Interviewer: The target is a DUF4468 domain-containing protein from Pedobacter: MKIYLISILCLLSLRLRAQQITVGGVAQISDTKELKPLSSAEMLEKPKGLLDKSDVKYLPKDNKIYEKDGVYIGLWQVIEGITKRTLTEIQKEKVYLYNLDKTSTLVSSEIKNYSSINYLIINTQENDECYYRFNSQPHNGLYLNGFIKYKKEDKDKAAAILKDLLNNAKFKN

The starting minibinder is: MRRVIRLLLEQSPDRGAKVVAILKRAKKTGVTPETREEYVEQLEKVFRGDLPDSEEVTEILRELLDAFINSVEEER

Predicted structure:
């Protein structure tokens, strides 16, 4: 085998070091932002600005939590219900419920395509806590769901993370 | 606890649909003193098994129902 062929294969191997995030049985995400995974202990012991203790307790057991530069990312799967709600129906229901909650401001609601998958994206603000909350279209009876929690001044950073995350999500067959 | 209820709604489209259906039915029929607690009980059943049976949870669900009724009047 020629030396430069071996060198090319080694360089290709080095480029395959991007973190892969597995979300249940629904999707695998190639992480290009070097998101830092948080353990359950870290989620419970983090100071104000993270998920508080009561929030962590009620996340799905197989949730994945990450942090990047003060922005927090949560990912999990959701099993599609018997009613088989469309994204438009889910959007209307969630917008309705968020508009009833006077402690939260619904900033925007839209359905966007990332890498050939449609997502409901809801942006909310609770005081100085801002969220992008997303819900994929169903794939094999599963949704890819999650949030990006950010401080108001970090909106552009959070939006870039959201776009990159969803554009690098590959749904499992 | 209010945030916990929101998290549980985010995790189940069926649960969200049931809550909205209950609230819309209450809006359509109107809420009386007799029916108010019946609607709160219906809301409690949506979360049975995932939330504790507690006065705090019941009161939050009662506030959700009341906020719905007031919101409709204020948006008109």
């Amino acid at each position: 085998m020629k030396i430069y062929l071996i060198s090319i294969l080694c360089l290709l191997s080095l480029r395959l070091r991007a973190q892969q995030i597995t979300v249940g049985g629904v999707a695998q995400i190639s992480d290009t932002k070097e998101l830092k995974p948080l353990s359950s202990a870290e989620m419970l012991e983090k100071p104000k600005g993270l998920l508080d203790k009561s929030d962590v307790k009620y996340l799905p057991k197989d949730n994945k939590i990450y942090e990047k530069d003060g922005v927090y990312i949560g990912l999990w799967q959701v099993i599609e219900g018997i009613t088989k709600r469309t994204l438009t129906e889910i959007q209307k229901e969630k917008v309705y419920l968020y508009n009833l909650d006077k402690t939260s401001t619904l900033v925007s609601s839209e359905i966007k395509n990332y890498s050939s998958i449609n997502y409901l994206i809801i942006n909310t603000q609770e005081n100085d806590e801002c969220y992008y909350r997303f819900n994929s279209q169903p794939h094999n009876g599963l949704y890819l769901n999650g949030f990006i929690k950010y401080k108001k001044e970090d909106k552009d950073k959070a939006a870039a993370i959201l776009k990159d995350l969803l554009n690098n999500a590959k749904f499992k067959n | 606890m209010r945030r916990v209820i929101r998290l549980l709604l985010e995790q189940s489209p069926d649960r969200g649909a049931k809550v909205v259906a209950i609230l819309k039915r209450a809006k359509k029929t109107g809420v009386t003193p007799e029916t108010r607690e019946e609607y709160v009980e219906q809301l409690e059943k949506v979360f049975r098994g995932d939330l504790p049976d507690s006065e705090e949870v019941t009161e939050i669900l009662r506030e959700l129902l009341d906020a719905f009724i007031n919101s409709v009047e204020e948006e008109r």

None of these binders has been made or tested, so every structure and outcome here is a prediction.

Evaluate how F68Y affects the starting binder.

Designer: It probably underperforms the start. Binder F68, on helix 4, rests against target Y96 and L100, while the tyrosine cannot be placed with confidence. Its added hydroxyl may suit that greasy patch poorly. The start remains the incumbent.

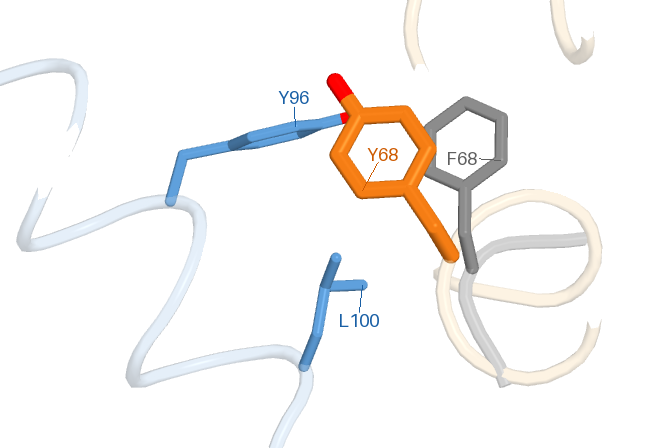
F68Y is laid onto the earlier pose beside target Y96 and L100, with the old side chain gray, the new one orange and target residues blue. In every panel, a dashed line is a polar contact in that particular model; a bond that most other predictions lack is treated as absent in the text.

Interviewer: Would R3H+E10W+A17H strengthen the binder's grip?

Designer: No, the predicted grip weakens. Binder R3 gives up salt bridges to target D52 and E129 and a hydrogen bond to Y131. Binder W10 lies against target K94, Y98, I122 and R133 but cannot replace the glutamate's salt bridge to K94. Binder H17 gains a hydrogen bond to target E93. The lost charge pairs may outweigh these gains, though no swap is isolated.

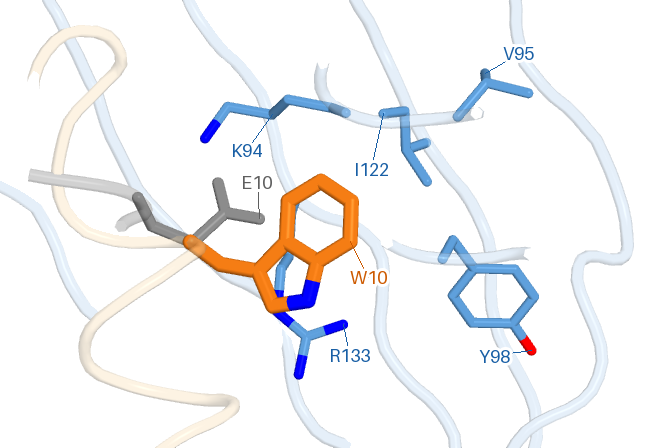
E10W is shown with target K94, Y98, I122 and R133.

Interviewer: Would you keep D50E or drop it?

Designer: Drop it; binding is expected to suffer. This binder loop residue only grazes target Y58 in either form, but the pose shifts, and binder R3 loses its salt bridge to target E129. The local contacts don't explain why.

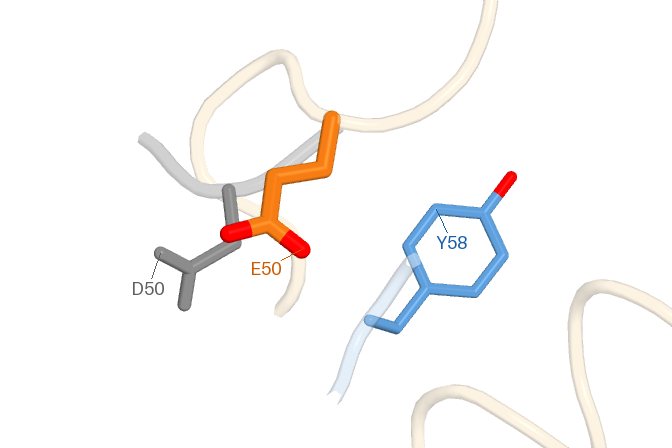
D50E is shown beside target Y58.

Interviewer: How does E10Y compare with the incumbent?

Designer: It probably does worse. Binder E10, on helix 1, pairs with target K94 and hydrogen-bonds to Y98, whereas the tyrosine has no reliable placement. This lone swap suggests that the site prefers a carboxylate to a neutral ring.

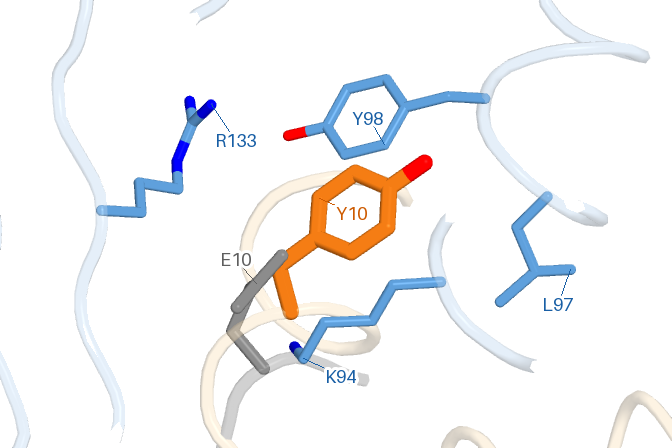
E10Y is shown with target K94, L97, Y98 and R133.

Interviewer: Would R2S+R6Y+L7N tighten the hold on the target?

Designer: Yes, predicted binding improves greatly, and this becomes the incumbent. On helix 1, binder L7 simply leans on target D55. N7 instead hydrogen-bonds to the target backbone at S54, D55 and K57 and nestles against Y58 and L59. A small amide, able to donate and accept hydrogen bonds, suits exposed backbone.

Binder Y6 trades the arginine's salt bridges with target D101 and E126 for packing and a hydrogen bond at D101. It keeps contact with target Y98 and removes a positive charge near target R133. Binder S2 has no lasting contact, where R2 had only faint ones. Positions 6 and 7 look the likelier contributors, but the credit belongs to the set.

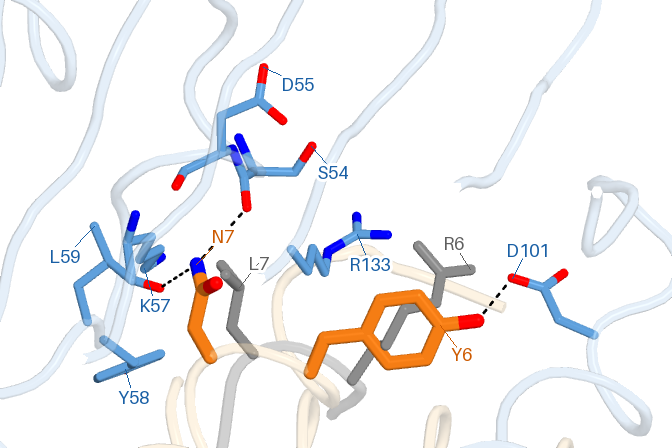
R6Y+L7N is shown with target S54, D55, K57, Y58, L59, D101 and R133.

Interviewer: Would you keep R3Q?

Designer: Either way; predicted binding hardly shifts. In the incumbent, binder R3 forms a salt bridge with target E126 and a hydrogen bond with Y131. Glutamine loses both, but stays against target S54 and Y131 and hydrogen-bonds to R133, which may compensate. R3 stays.

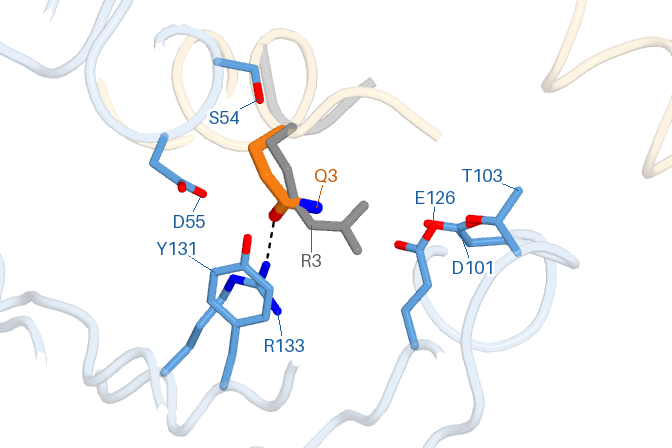
R3Q is shown with target S54, D55, E126, Y131 and R133.

Interviewer: Evaluate R3E against the incumbent.

Designer: It probably matches it, despite the reversed charge. Binder E3 pairs with target R133 in place of E126, while sitting near the like charges of target D55 and E126. This patch offers both signs, which may be why either charge is tolerated. The incumbent stands.

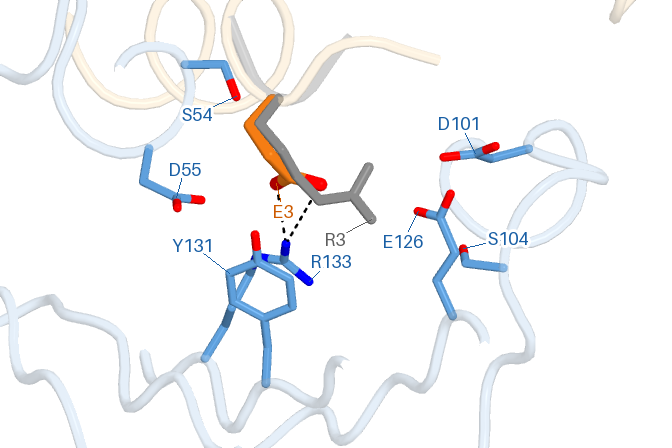
R3E is shown with target S54, D55, E126, Y131 and R133.

Interviewer: Would G16S strengthen the grip?

Designer: No, modelled binding stays roughly where it is. On binder helix 2, glycine only brushes target E93 and L97, and serine adds an equally faint touch on K94. Binder L9 and V19 gain packing against target L97, with no clear benefit, so the swap is not carried forward.

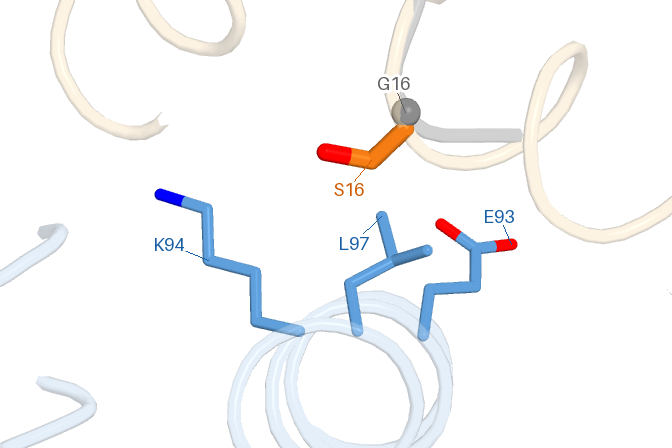
G16S is shown with target E93, K94 and L97.

Interviewer: Keep or drop L43I?

Designer: Either way; no real change in binding is expected. Neither side chain at this helix 3 position holds a contact with the target, so the incumbent keeps its leucine.

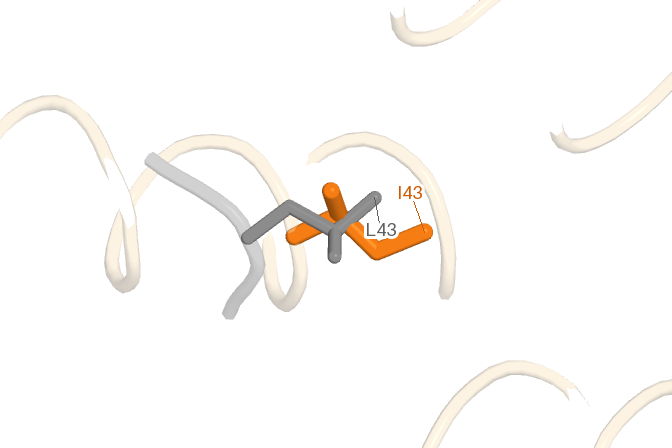
L43I is shown with no target residue close enough to draw.

Interviewer: How does E10F measure up in this round?

Designer: It probably falls far below the incumbent. Binder E10 now sits against target P60 and W76, hydrogen-bonds to W76 and N145, and pairs with K94. Phenylalanine's position is uncertain, and its side chain can make none of those polar bonds, which plausibly explains the drop.

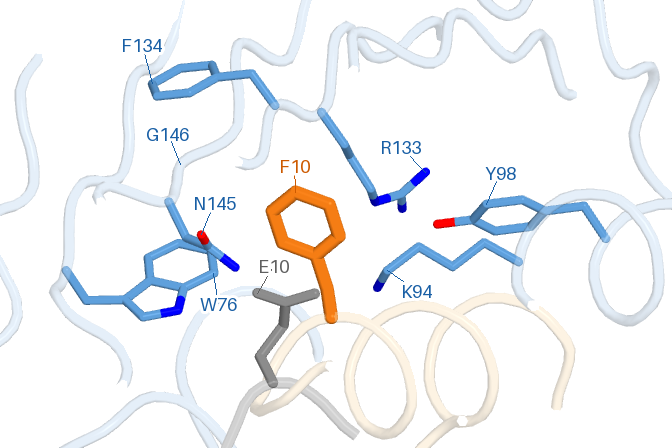
E10F is shown with target W76, K94, Y98, R133 and N145.

Interviewer: Would N7W+E10M+V20K give a firmer hold?

Designer: No, the predicted hold is much weaker, and none of the new side chains can be placed reliably. The binder loses the N7 amide that bonds to the target backbone, along with the E10 carboxylate. It also puts a charge where V20 meets target E93, Y96 and L97. Any of these could hurt, and their effects can't be separated.

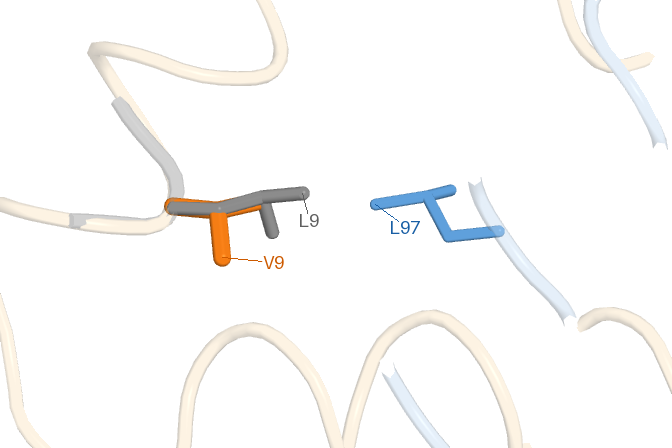
L9V is shown beside target L97.

Interviewer: That caption concerns L9V, whose round comes just before that triple swap. Would you keep L9V?

Designer: Either way; computed binding is about level with the same incumbent. Leucine and valine at this helix 1 position both just skim target L97. Binder R3 loses its salt bridge to target E126 at no evident cost. Neither L9V nor N7W+E10M+V20K is carried forward.

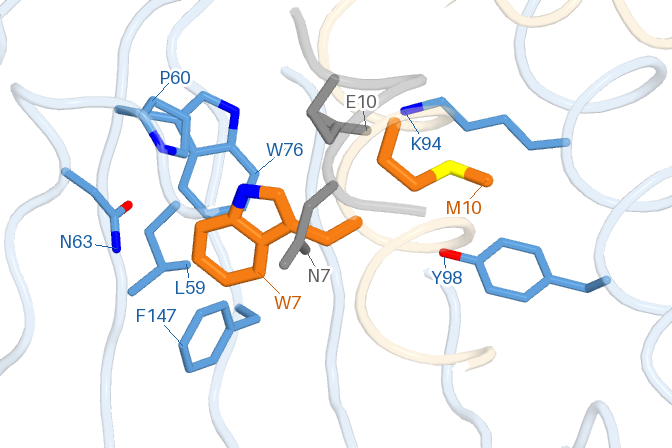
N7W+E10M is shown with target L59, P60, W76, K94 and Y98.

Interviewer: Evaluate R3K+E10I+V20I against the incumbent.

Designer: It probably underperforms by a wide margin, with no dependable placement for the new residues. Binder K3 keeps a positive charge and I20 stays hydrophobic, but I10 cannot reproduce the polar bonds to target W76, K94 and N145. Given the earlier single swaps there, I suspect position 10, though this round doesn't isolate it.

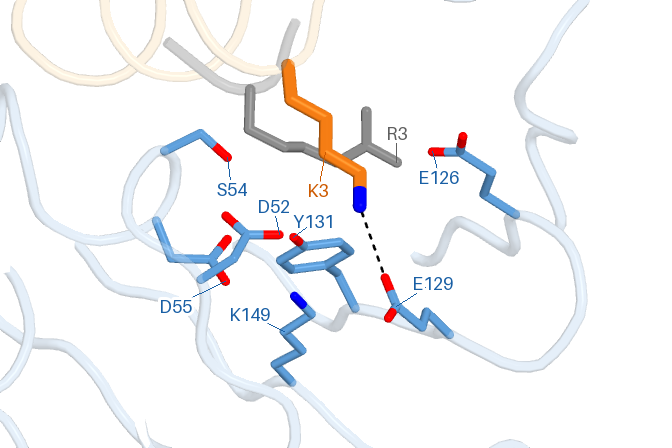
R3K is shown with target D52, D55, E126, E129 and Y131.

Interviewer: Would G16P strengthen the grip?

Designer: Yes, it is predicted to, and it joins the incumbent. Binder P16 presses against target K94, where glycine only brushes nearby residues. Binder A17 also settles against target E93, and binder L9 and V19 against target L97, though binder P13 leaves target Y143. Proline restricts the backbone and may steady the beginning of helix 2. Serine brings similar gains at target L97 without helping, so the ring's own packing or rigidity seems the better explanation.

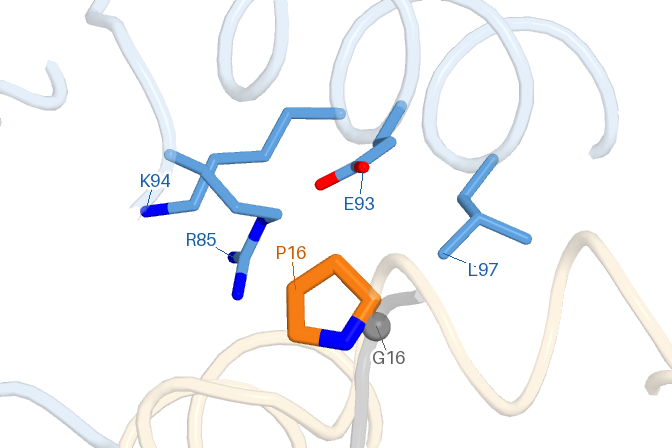
G16P is shown with target R85, E93, K94 and L97.

Interviewer: Would you keep E74D or drop it?

Designer: Either way; expected binding doesn't move. This residue lies in the binder's tail and makes no sustained target contact at either length. E74 stays.

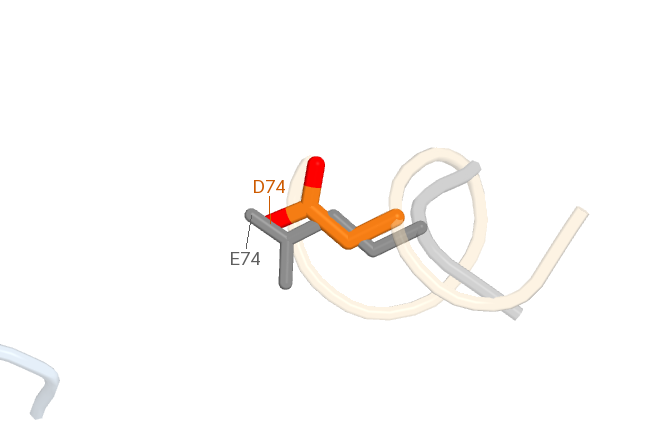
E74D is shown with no target residue near enough to draw.

Interviewer: How does R3Q+E73P+R76L compare?

Designer: It probably underperforms the incumbent. Binder R3 now has salt bridges to target D52, D55, E126 and E129, which glutamine gives up while gaining a hydrogen bond to R133. In the binder's tail, P73 stays clear and L76 merely grazes target K92. R3Q alone is neutral in the earlier design, so either arginine matters more here or the tail swaps carry a cost.

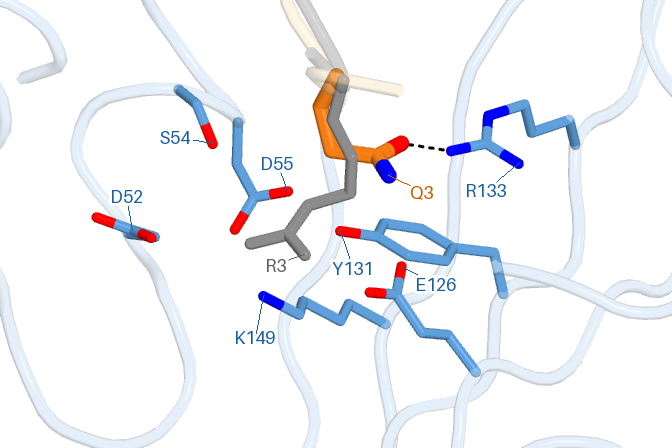
R3Q is shown with target D52, D55, E126, Y131 and R133.

Interviewer: Would L8W+D50Q+D53M tighten the hold?

Designer: No, predicted binding weakens sharply. Binder L8 rests on target Y58, which the larger tryptophan scarcely reaches, and binder V57 loses its contact with Y58 too. Binder loop positions 50 and 53 have no stable target contact before or after. Disturbed packing around Y58 may contribute, but the contacts don't fully explain so large a loss.

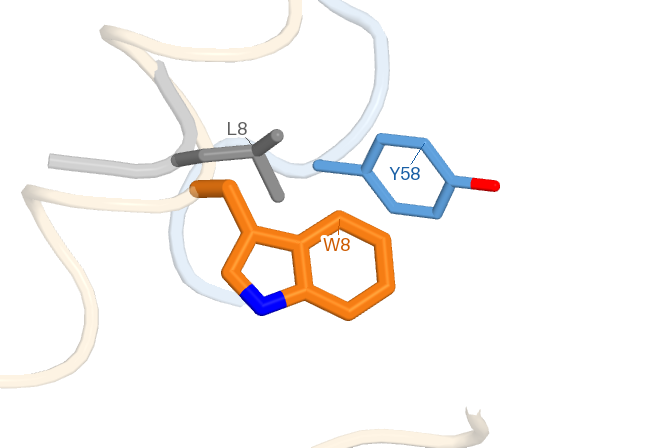
L8W is shown beside target Y58.

Interviewer: Keep or drop V4Y+D50E+F68A?

Designer: Keep it; predicted binding improves. Binder Y4 retains the valine's contacts with target S54 and Y58 and extends to K53 and K57, whose long side chains can offer a ring some surface. Binder A68 still meets target L100, as F68 does in the incumbent, and binder E50 makes no lasting contact. The broader packing of Y4 is a plausible cause, but it isn't isolated. D50E alone does worse in the starting design, so being carried forward doesn't show that it helps.

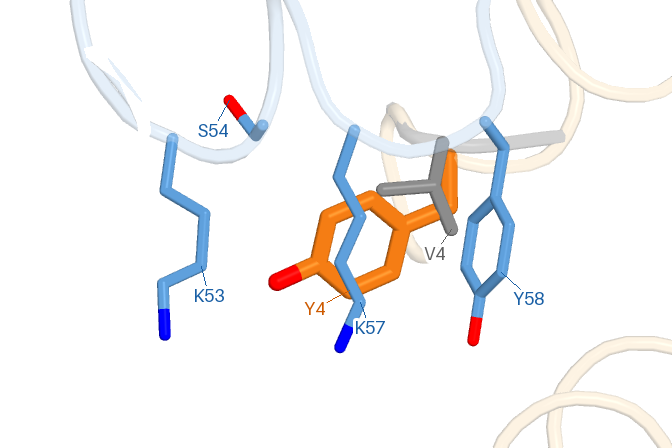
V4Y is shown with target K53, S54, K57 and Y58.

Interviewer: Which design is best overall?

Designer: The one carrying R2S+V4Y+R6Y+L7N+G16P+D50E+F68A. It is predicted to bind far better than the start, with a confidently modelled interface. Its sequence is: MSRYIYNLLEQSPDRPAKVVAILKRAKKTGVTPETREEYVEQLEKVFRGELPDSEEVTEILRELLDAAINSVEEER

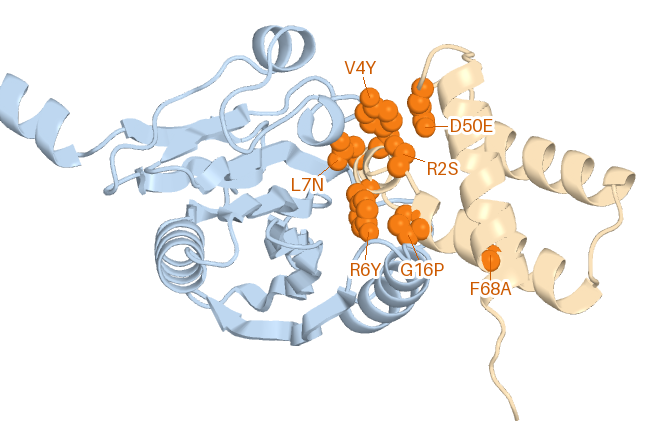
The whole final complex is shown with the target pale blue, the binder pale orange and side chains that differ from the start as orange spheres.

Interviewer: What does this target want from a binder?

Designer: The predictions favor an interface led by helix 1. The clearest preference is glutamate at binder position 10, bonding to target W76, K94 and N145; every variant that replaces it does worse. They also favor a combination of asparagine at 7 for the target backbone, tyrosine at 6 for target Y98 and D101, and tyrosine at 4 for the stretch from target K53 to Y58, although each arrives with other swaps. Binder R3 reaches an acidic cluster, but glutamine or glutamate does about as well in an earlier incumbent.

On helix 2, the predictions favor proline at 16 against target K94, with binder V20 resting on target Y96 and L97. Binder L8, L51 and V57 supply aliphatic packing around target Y58, and binder L64 and A68 meet target L100.

They argue against aromatic or greasy residues at binder position 10 and tyrosine at 68, and, less certainly, against tryptophan at 7 or 8. Conservative swaps away from the interface offer no predicted gain.